A small helical binder for the DUF3455 domain containing protein from Laribacter hongkongensis faces a chemically mixed site. Strands carrying aromatic, aliphatic and polar side chains lie beside loops rich in proline and glycine. The problem is to cover the nonpolar surface without leaving nearby polar groups short of hydrogen-bond partners.

Target sequence: MSITIRKLPYPVVLLAALATWQAHADNVMLPEQIRVPAGSKEIAAMHAVGDLTYECKVQANDASAYSWQVLGPEAQLSAKNGKMKGRYYGPPATWEGADGSKVVAAQQAVAPNGAGNIPLQLAKATQTSGNGVFSKVQFVQRLDTVGGTAPNIPCSGMNAGTKHKVGYSADYVFWQ

Starting binder: MVDEIVAKYNPDNPVESLREAAEAFGLPYSVVEEALEEEMGKKASKVTKAEFRKLAEKLDAARF

This is the structural model for those sequences.
């Protein structure tokens, strides 16, 4: 028995299995595709409350079919430290600080955040302006999303042209 | 964009339809596939047109 030292399979296997299972449960991290590049520096974190506006529109490629199509966001931004306010609107996706600085960004990646919630997102800045909190932003993350998905109301020729605002909230993190 | 993407859905090849959706949104296929599978609880090869539309609407909203 002792000469076959491999006769301790249960203690090692059980510890390894438990460690692996617990590591996955304890290390729930942001999905890799929405992480900022290594070396990025956090500039600000802001909570957003607002709406996405949808319109029921005929499909461009099929005059008999209709869908809810997003027109754009409108949200109020508040810094978690209480020192800054802003707006989020578009298109294009634009974050504007009360200091007059702006960042425009385009979606680079998303990750699911549950049914009924818009995805988590990484957006890459395409333009900045002004002199303030957003003037050097290179990436914007959307985290902790709640709501904002398309209306559950049917969209057909009977209600084409109607608009519906859907409430959402999220936390945005801005990185240079 | 959603309309064009959903109009191109091919029930005989949902995976290729999903790949075209990923290109239209400027996202890697693997990201869109993962989003679909988590949202629908099924493989991309088994997605229906209705489920494909729901995904496309969610990705369209995610642009913002």
């Amino acid at each position: 028995m002792s000469i076959t030292i491999r006769k301790l399979p249960y203690p090692v296997v059980l510890l390894a299995a438990l460690a692996t299972w617990q590591a996955h449960a304890d290390n729930v991290m942001l999905p890799e595709q929405i992480r900022v590049p290594a070396g990025s520096k956090e500039i600000a974190a802001m909570h957003a409350v607002g709406d996405l506006t949808y319109e029921c529109k005929v499909q461009a490629n099929d005059a008999s079919a209709y869908s809810w199509q997003v027109l754009g966001p409108e949200a109020q931004l508040s810094a978690k430290n209480g020192k800054m306010k802003g707006r989020y609107y578009g298109p294009p996706a634009t974050w504007e600080g009360a200091d007059g600085s702006k960042v425009v960004a385009a979606q680079q990646a998303v990750a699911p955040n549950g049914a009924g919630n818009i995805p988590l997102q990484l957006a890459k800045a395409t333009q900045t302006s002004g002199n303030g909190v957003f003037s050097k932003v290179q990436f914007v993350q959307r985290l902790d999303t709640v709501g904002g998905t398309a209306p559950n109301i049917p969209c057909s020729g009977m209600n084409a042209g109607t608009k519906h605002k859907v409430g959402y909230s999220a936390d945005y993190v801005f990185w240079q | 964009m959603v309309d064009e993407i959903v109009a191109k859905y091919n029930p005989d090849n949902p995976v290729e339809s999903l790949r075209e959706a990923a290109e239209a949104f400027g996202l890697p296929y693997s990201v869109v596939e993962e989003a679909l599978e988590e949202e629908m609880g099924k493989k991309a090869s088994k997605v229906t047109k209705a489920e494909f539309r729901k995904l496309a609407e969610k990705l369209d909203a995610a642009r913002f």

Every structure here, and every gain, loss or neutral effect, is a computational estimate rather than a measurement.

Trial 1. Once E4Y/G26N/L59T is made, the predicted interaction with the target is undermined. Binder E4 in helix 1, G26 in a loop and L59 in helix 4 only graze target N61, Q108 and V110, respectively. The variant cannot be placed reliably, and these faint contacts do not explain why. The starting design remains the running best.

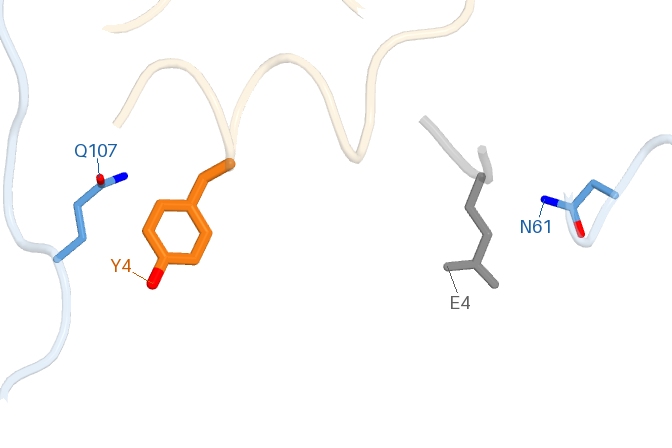
E4Y laid onto the earlier pose near target N61 and Q107, with the old side chain gray, the new one orange and target residues blue. The close-ups each come from a single predicted structure, whose polar contacts are dashed; only those that persist from model to model count as bonds in the text.

Trial 2. When A35F is applied, contact with the target should strengthen greatly. In helix 3, the binder's alanine reaches only target P112, whereas phenylalanine spans V110, A111, P112 and P119. Valine, alanine and proline offer a hydrocarbon surface, and covering it with a flat, nonpolar ring probably accounts for the gain. Binder E39 also comes against P112, while binder K58 loses its packing with P119. A35F enters the running best.

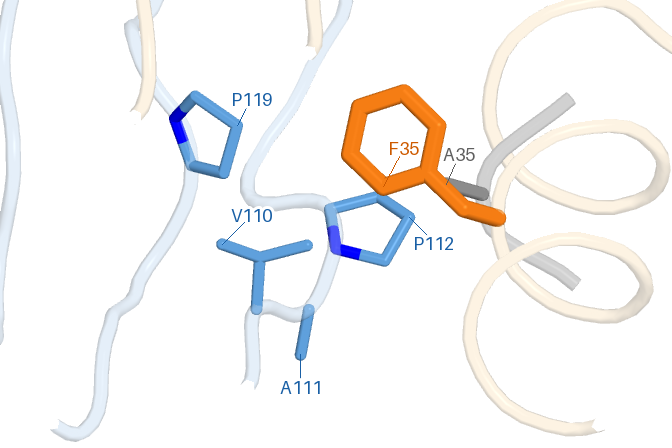
A35F with target V110, A111, P112 and P119.

Trial 3. In the D3I/A61Y/A62Y variant, predicted recognition of the target is far poorer. Binder D3 in helix 1 hydrogen-bonds to the backbone of target A60, which an isoleucine side chain cannot do. In helix 4, binder A61 lightly touches target Y54 and V70, and A62 rests on P119 while its backbone bonds to Q121 and R142. Tyrosines may crowd this close approach, but no dependable pose emerges, and no single mutation can be blamed.

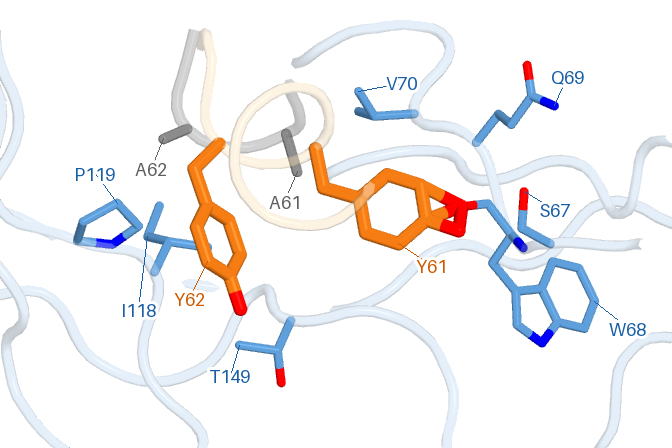
A62Y and A61Y with target W68, V70, I118 and P119.

Trial 4. When A62T is introduced, the modelled complex is much weaker, with no settled arrangement. Threonine is only modestly larger than alanine, but it branches next to the backbone and suits helices less well. The likely reading is that binder position 62 must stay small to fit against target P119 while its main chain reaches Q121 and R142.

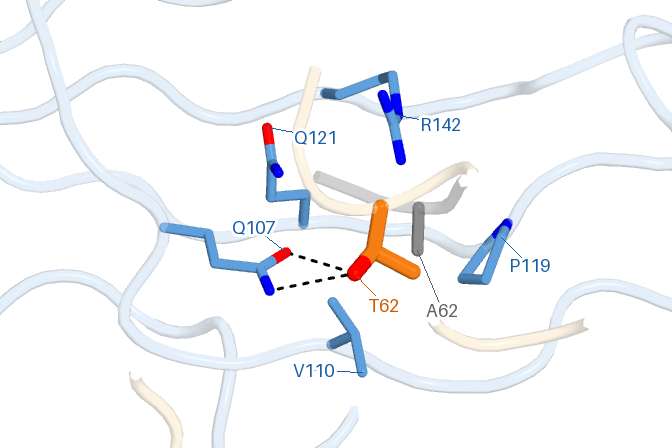
A62T with target P119, Q121 and R142.

Trial 5. According to the structural model, L27F sharply decreases binding to the target. The binder's loop leucine lies against target Q107 and A109, while the phenylalanine variant finds no reliable placement. Both residues are hydrophobic, so shape may be the issue, with a rigid ring unable to fit where leucine does.

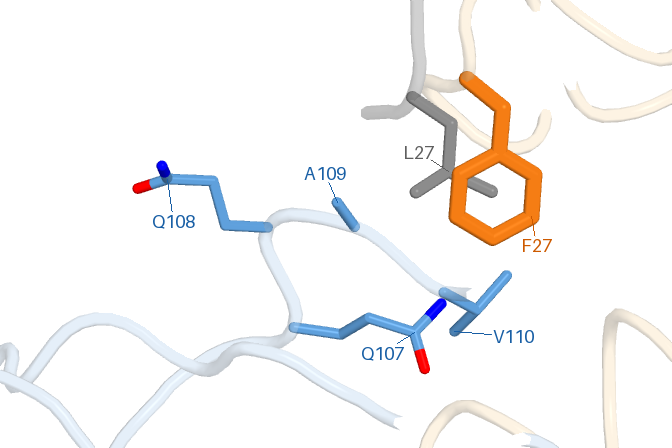
L27F with target Q107, Q108, A109 and V110.

Trial 6. Once E38L/R63S/F64L is made, the predicted interaction is severely undermined. Binder E38 in helix 3 only brushes target P112, and R63 bonds to target Q107 through its backbone. The binder's terminal F64 does more, nestling among target V70, G72, P73 and P91, with backbone hydrogen bonds to Y88 and R142. Leucine may fill that space poorly, although the combined mutations and uncertain pose leave the cause open.

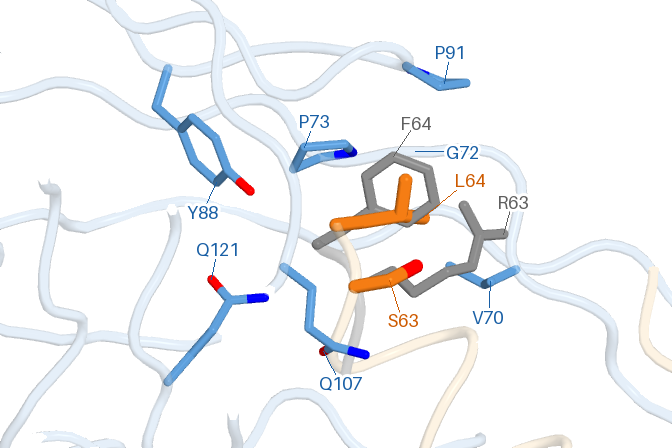
F64L and R63S with target V70, P73, Y88, P91 and Q107.

Trial 7. When E38M/A61W/R63Y is applied, contact with the target should weaken greatly. Binder M38 now rests on target P112, and E39 gains bonds to the N113 and G114 backbone. However, binder W61 only skims target Q107 instead of Y54 and V70, and Y63 lacks the backbone bond that R63 makes to Q107. Binder A62 also loses its hold on target P119 and Q121. The aromatic pair may unseat the end of helix 4, outweighing the gains along helix 3.

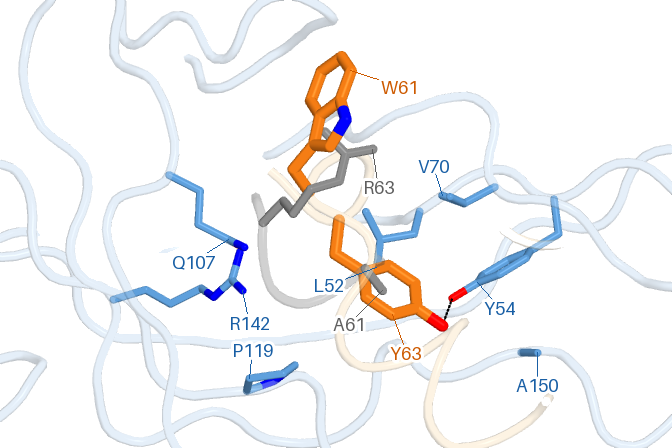
A61W and R63Y, with the old binder laid onto the new pose, near target Y54, V70, Q107 and P119.

Trial 8. In the L59V variant, predicted recognition is far poorer. Binder L59 makes marginal contact with target Q107 and V110, and valine makes none that lasts. Binder L27 loses target Q107, while new contacts appear elsewhere, including binder E57 with target S67. These shifts do not explain so large a loss. Valine, like the threonine in trial 1, is β-branched and may support helix 4 less well than leucine.

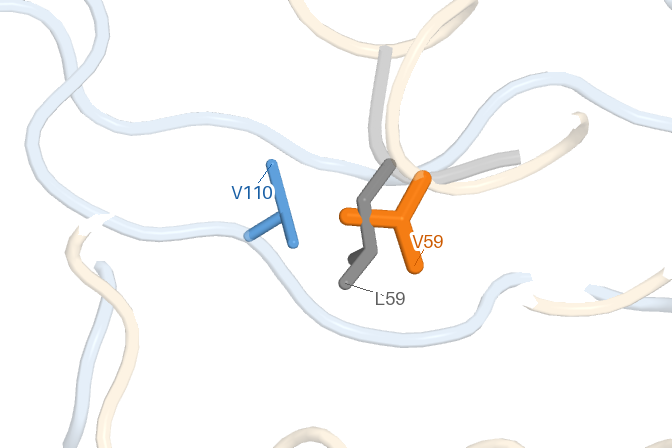
L59V with target V110.

Trial 9. When L27K is introduced, the modelled complex is much weaker and its geometry uncertain. Lysine brings a charge to the spot where leucine meets target Q107 and A109. Taken with L27F, this suggests that the binder's loop needs both the shape and the nonpolar character of leucine.

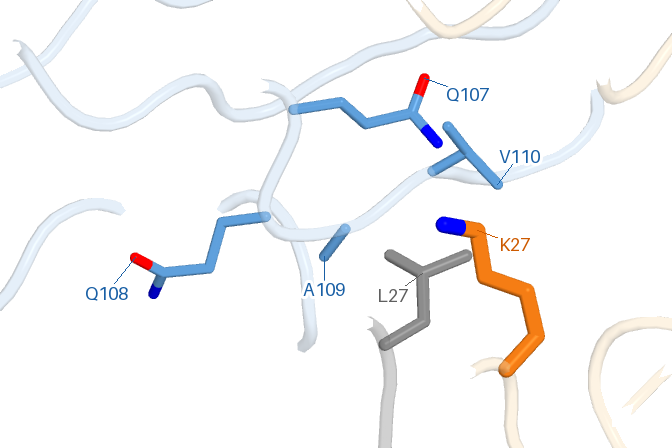
L27K with target Q107, Q108, A109 and V110.

Trial 10. According to the structural model, D3E/F35Y/L55I greatly decreases binding, leaving no trustworthy pose. D3E lengthens the side chain that bonds to the backbone of target A60. F35Y adds a hydroxyl to the ring covering target V110, A111, P112 and P119, and L55I alters a helix 4 residue with no regular target contact. A hydroxyl could be costly on that nonpolar patch, but its effect is not isolated.

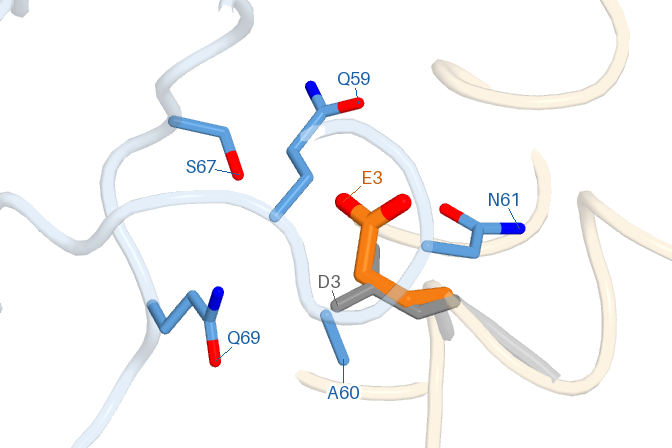
D3E laid onto the earlier pose near target Q59, A60, N61, S67 and Q69.

Trial 11. Once F35P/E38R/F64Y is made, the predicted interaction is badly undermined. Proline removes the ring over the target's V110 patch and is liable to disrupt helix 3. Arginine reverses a charge near target P112, and tyrosine adds a polar tip to the ring beside target V70, P73 and P91. With the variant's position unresolved, any of these could contribute.

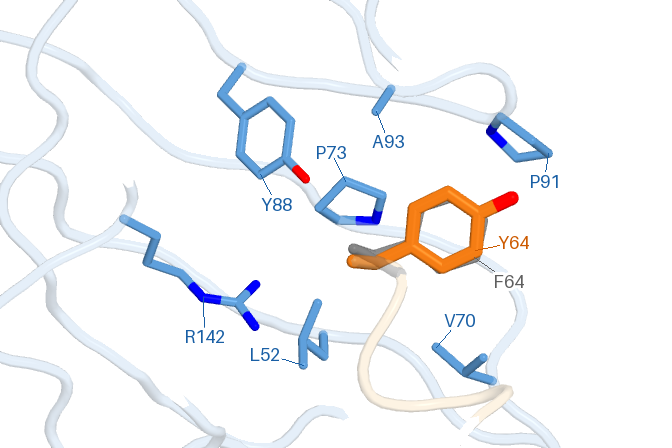
F64Y with target L52, V70, P73, Y88 and P91.

Trial 12. When F25Y is applied, contact with the target should weaken. In helix 2, binder F25 just reaches target Q107, whereas Y25 bonds to it through the backbone, not the new hydroxyl. Other contacts also appear, such as binder A62 with target V110. These additions do not account for the decline, and they show that an extra hydrogen bond need not improve a design.

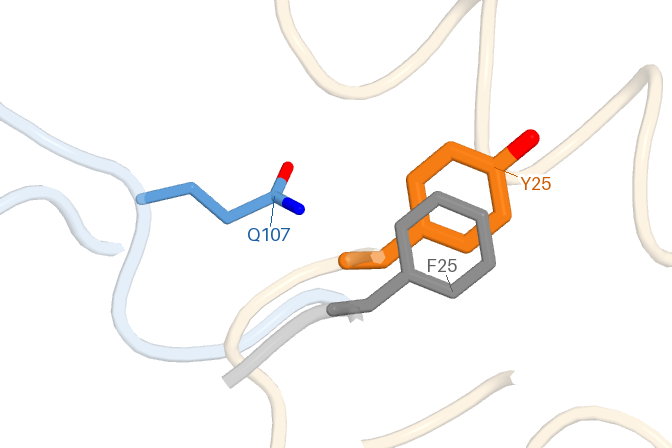
F25Y with target Q107.

Trial 13. In the P28D variant, predicted recognition is better. The binder's loop proline grazes target Q108, and aspartate has no lasting target contact, so the interface offers no direct explanation. Aspartate often caps the start of a helix and might steady the turn into helix 3, but that is conjecture. P28D joins A35F in the running best.

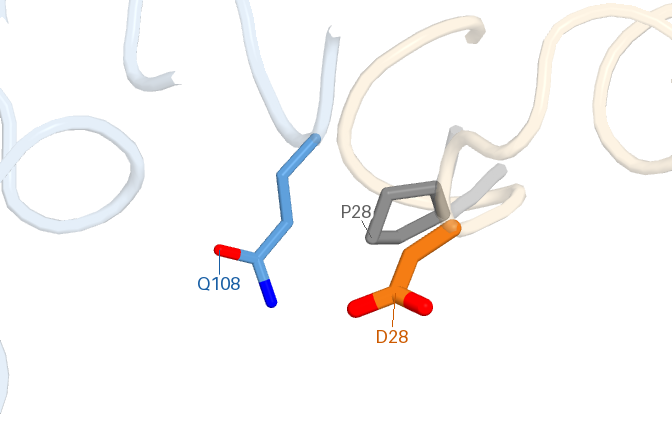
P28D with target Q108.

Trial 14. When F64R is introduced, the modelled complex is much weaker and cannot be positioned with confidence. A flexible, charged side chain replaces the ring among target V70, G72, P73 and P91. This is the only mutation tested alone at binder position 64. It suggests a need for nonpolar packing, while the earlier leucine and tyrosine variants are compatible with a narrower preference for phenylalanine.

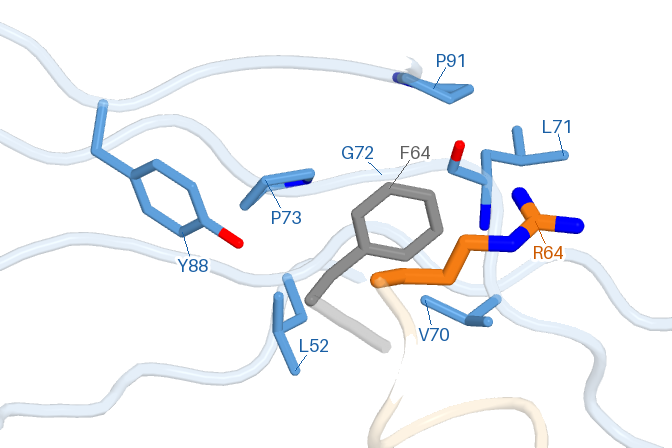
F64R with target V70, G72, P73, Y88 and P91.

Trial 15. According to the structural model, D3Q/A21L/D60E increases binding to the target. Binder Q3 trades the aspartate's bonds with target A60 and N61 for bonds to S67 and Q69, and lies along K57, V58 and Q59. Its neutral amide can both donate and accept hydrogen bonds, which may suit these polar neighbors. Binder L21 in helix 2 stays off the target, and E60 lightly touches target Q69 and V70. The pose also shifts: binder L27 moves from target Q107, Q108 and A109 onto V110, and binder E34 bonds to target Q33. The credit cannot be divided, and all three mutations enter the running best.

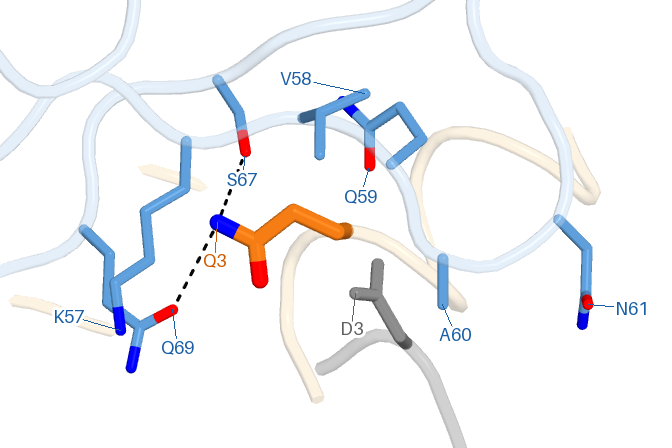
D3Q with target K57, V58, Q59, S67 and Q69.

Trial 16. Once K58R is made, the predicted interaction is strongly undermined. Binder K58 in helix 4 hydrogen-bonds to the backbone of target G114, A115 and N117 and touches P119. Arginine keeps most of this but misses A115. Binder E39 also loses its bonds to target N113 and G114, and Q3 its bond to S67. Since the charge is unchanged, lysine's compact ammonium group probably fits the loop's carbonyls better than a broad guanidinium does.

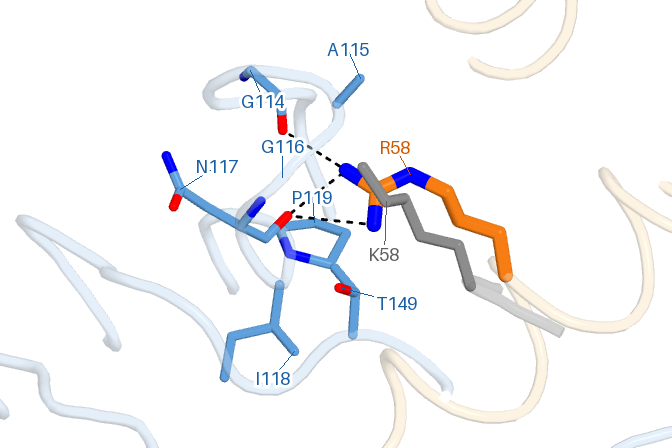
K58R with target G114, A115, N117 and P119.

Trial 17. When E39M is applied, contact with the target should persist essentially unchanged. Binder E39 in helix 3 lies against target P112, G114 and A115 and bonds to the N113 and G114 backbone, while methionine keeps no stable contact. Neighboring binder E38 takes over those bonds, which may explain the tolerance. Binder Q3 also exchanges its side-chain bonds to target S67 and Q69 for a backbone bond to S67. The running best keeps E39.

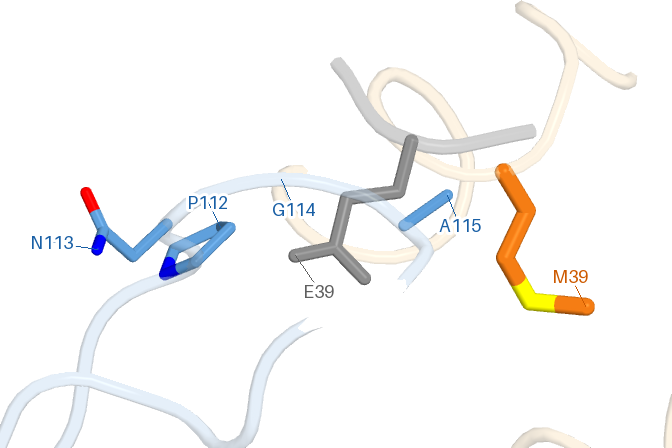
E39M with target P112, N113, G114 and A115.

The best design overall is that of trial 15, carrying D3Q/A21L/P28D/A35F/D60E. It is predicted to bind far better than the start, with a confidently modelled interface.

Final binder: MVQEIVAKYNPDNPVESLRELAEAFGLDYSVVEEFLEEEMGKKASKVTKAEFRKLAEKLEAARF

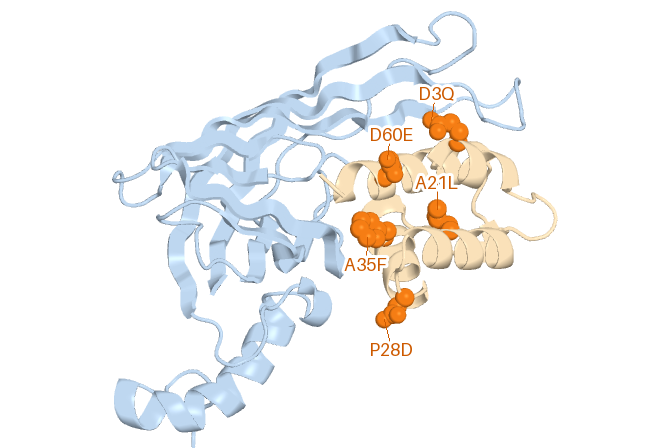
The final complex, with the target pale blue, the binder pale orange and side chains that differ from the start as orange spheres.

The predictions favor a binder that covers two nonpolar patches with phenylalanine: position 35 over target V110, A111, P112 and P119, and position 64 against V70, P73 and P91. They favor alanine at binder position 62, with the terminal backbone close enough to bond to target Y88, Q107, Q121 and R142, and leucine at positions 27 and 59. The backbone of the target loop from N113 to N117 is best served by lysine at binder position 58 and a glutamate on helix 3, apparently at either 38 or 39. Glutamine at position 3 and aspartate at 28 belong to the preferred design, though the first is not tested alone and the second seems to act indirectly.

The predictions argue against a charge at binder position 27 or 64, a ring at 27, β-branching at 59 or 62, arginine at 58 and tyrosine at 25. Large aromatics at 61 to 63 also fare poorly, though only combinations are tested. On this target, even conservative substitutions can carry a large predicted cost.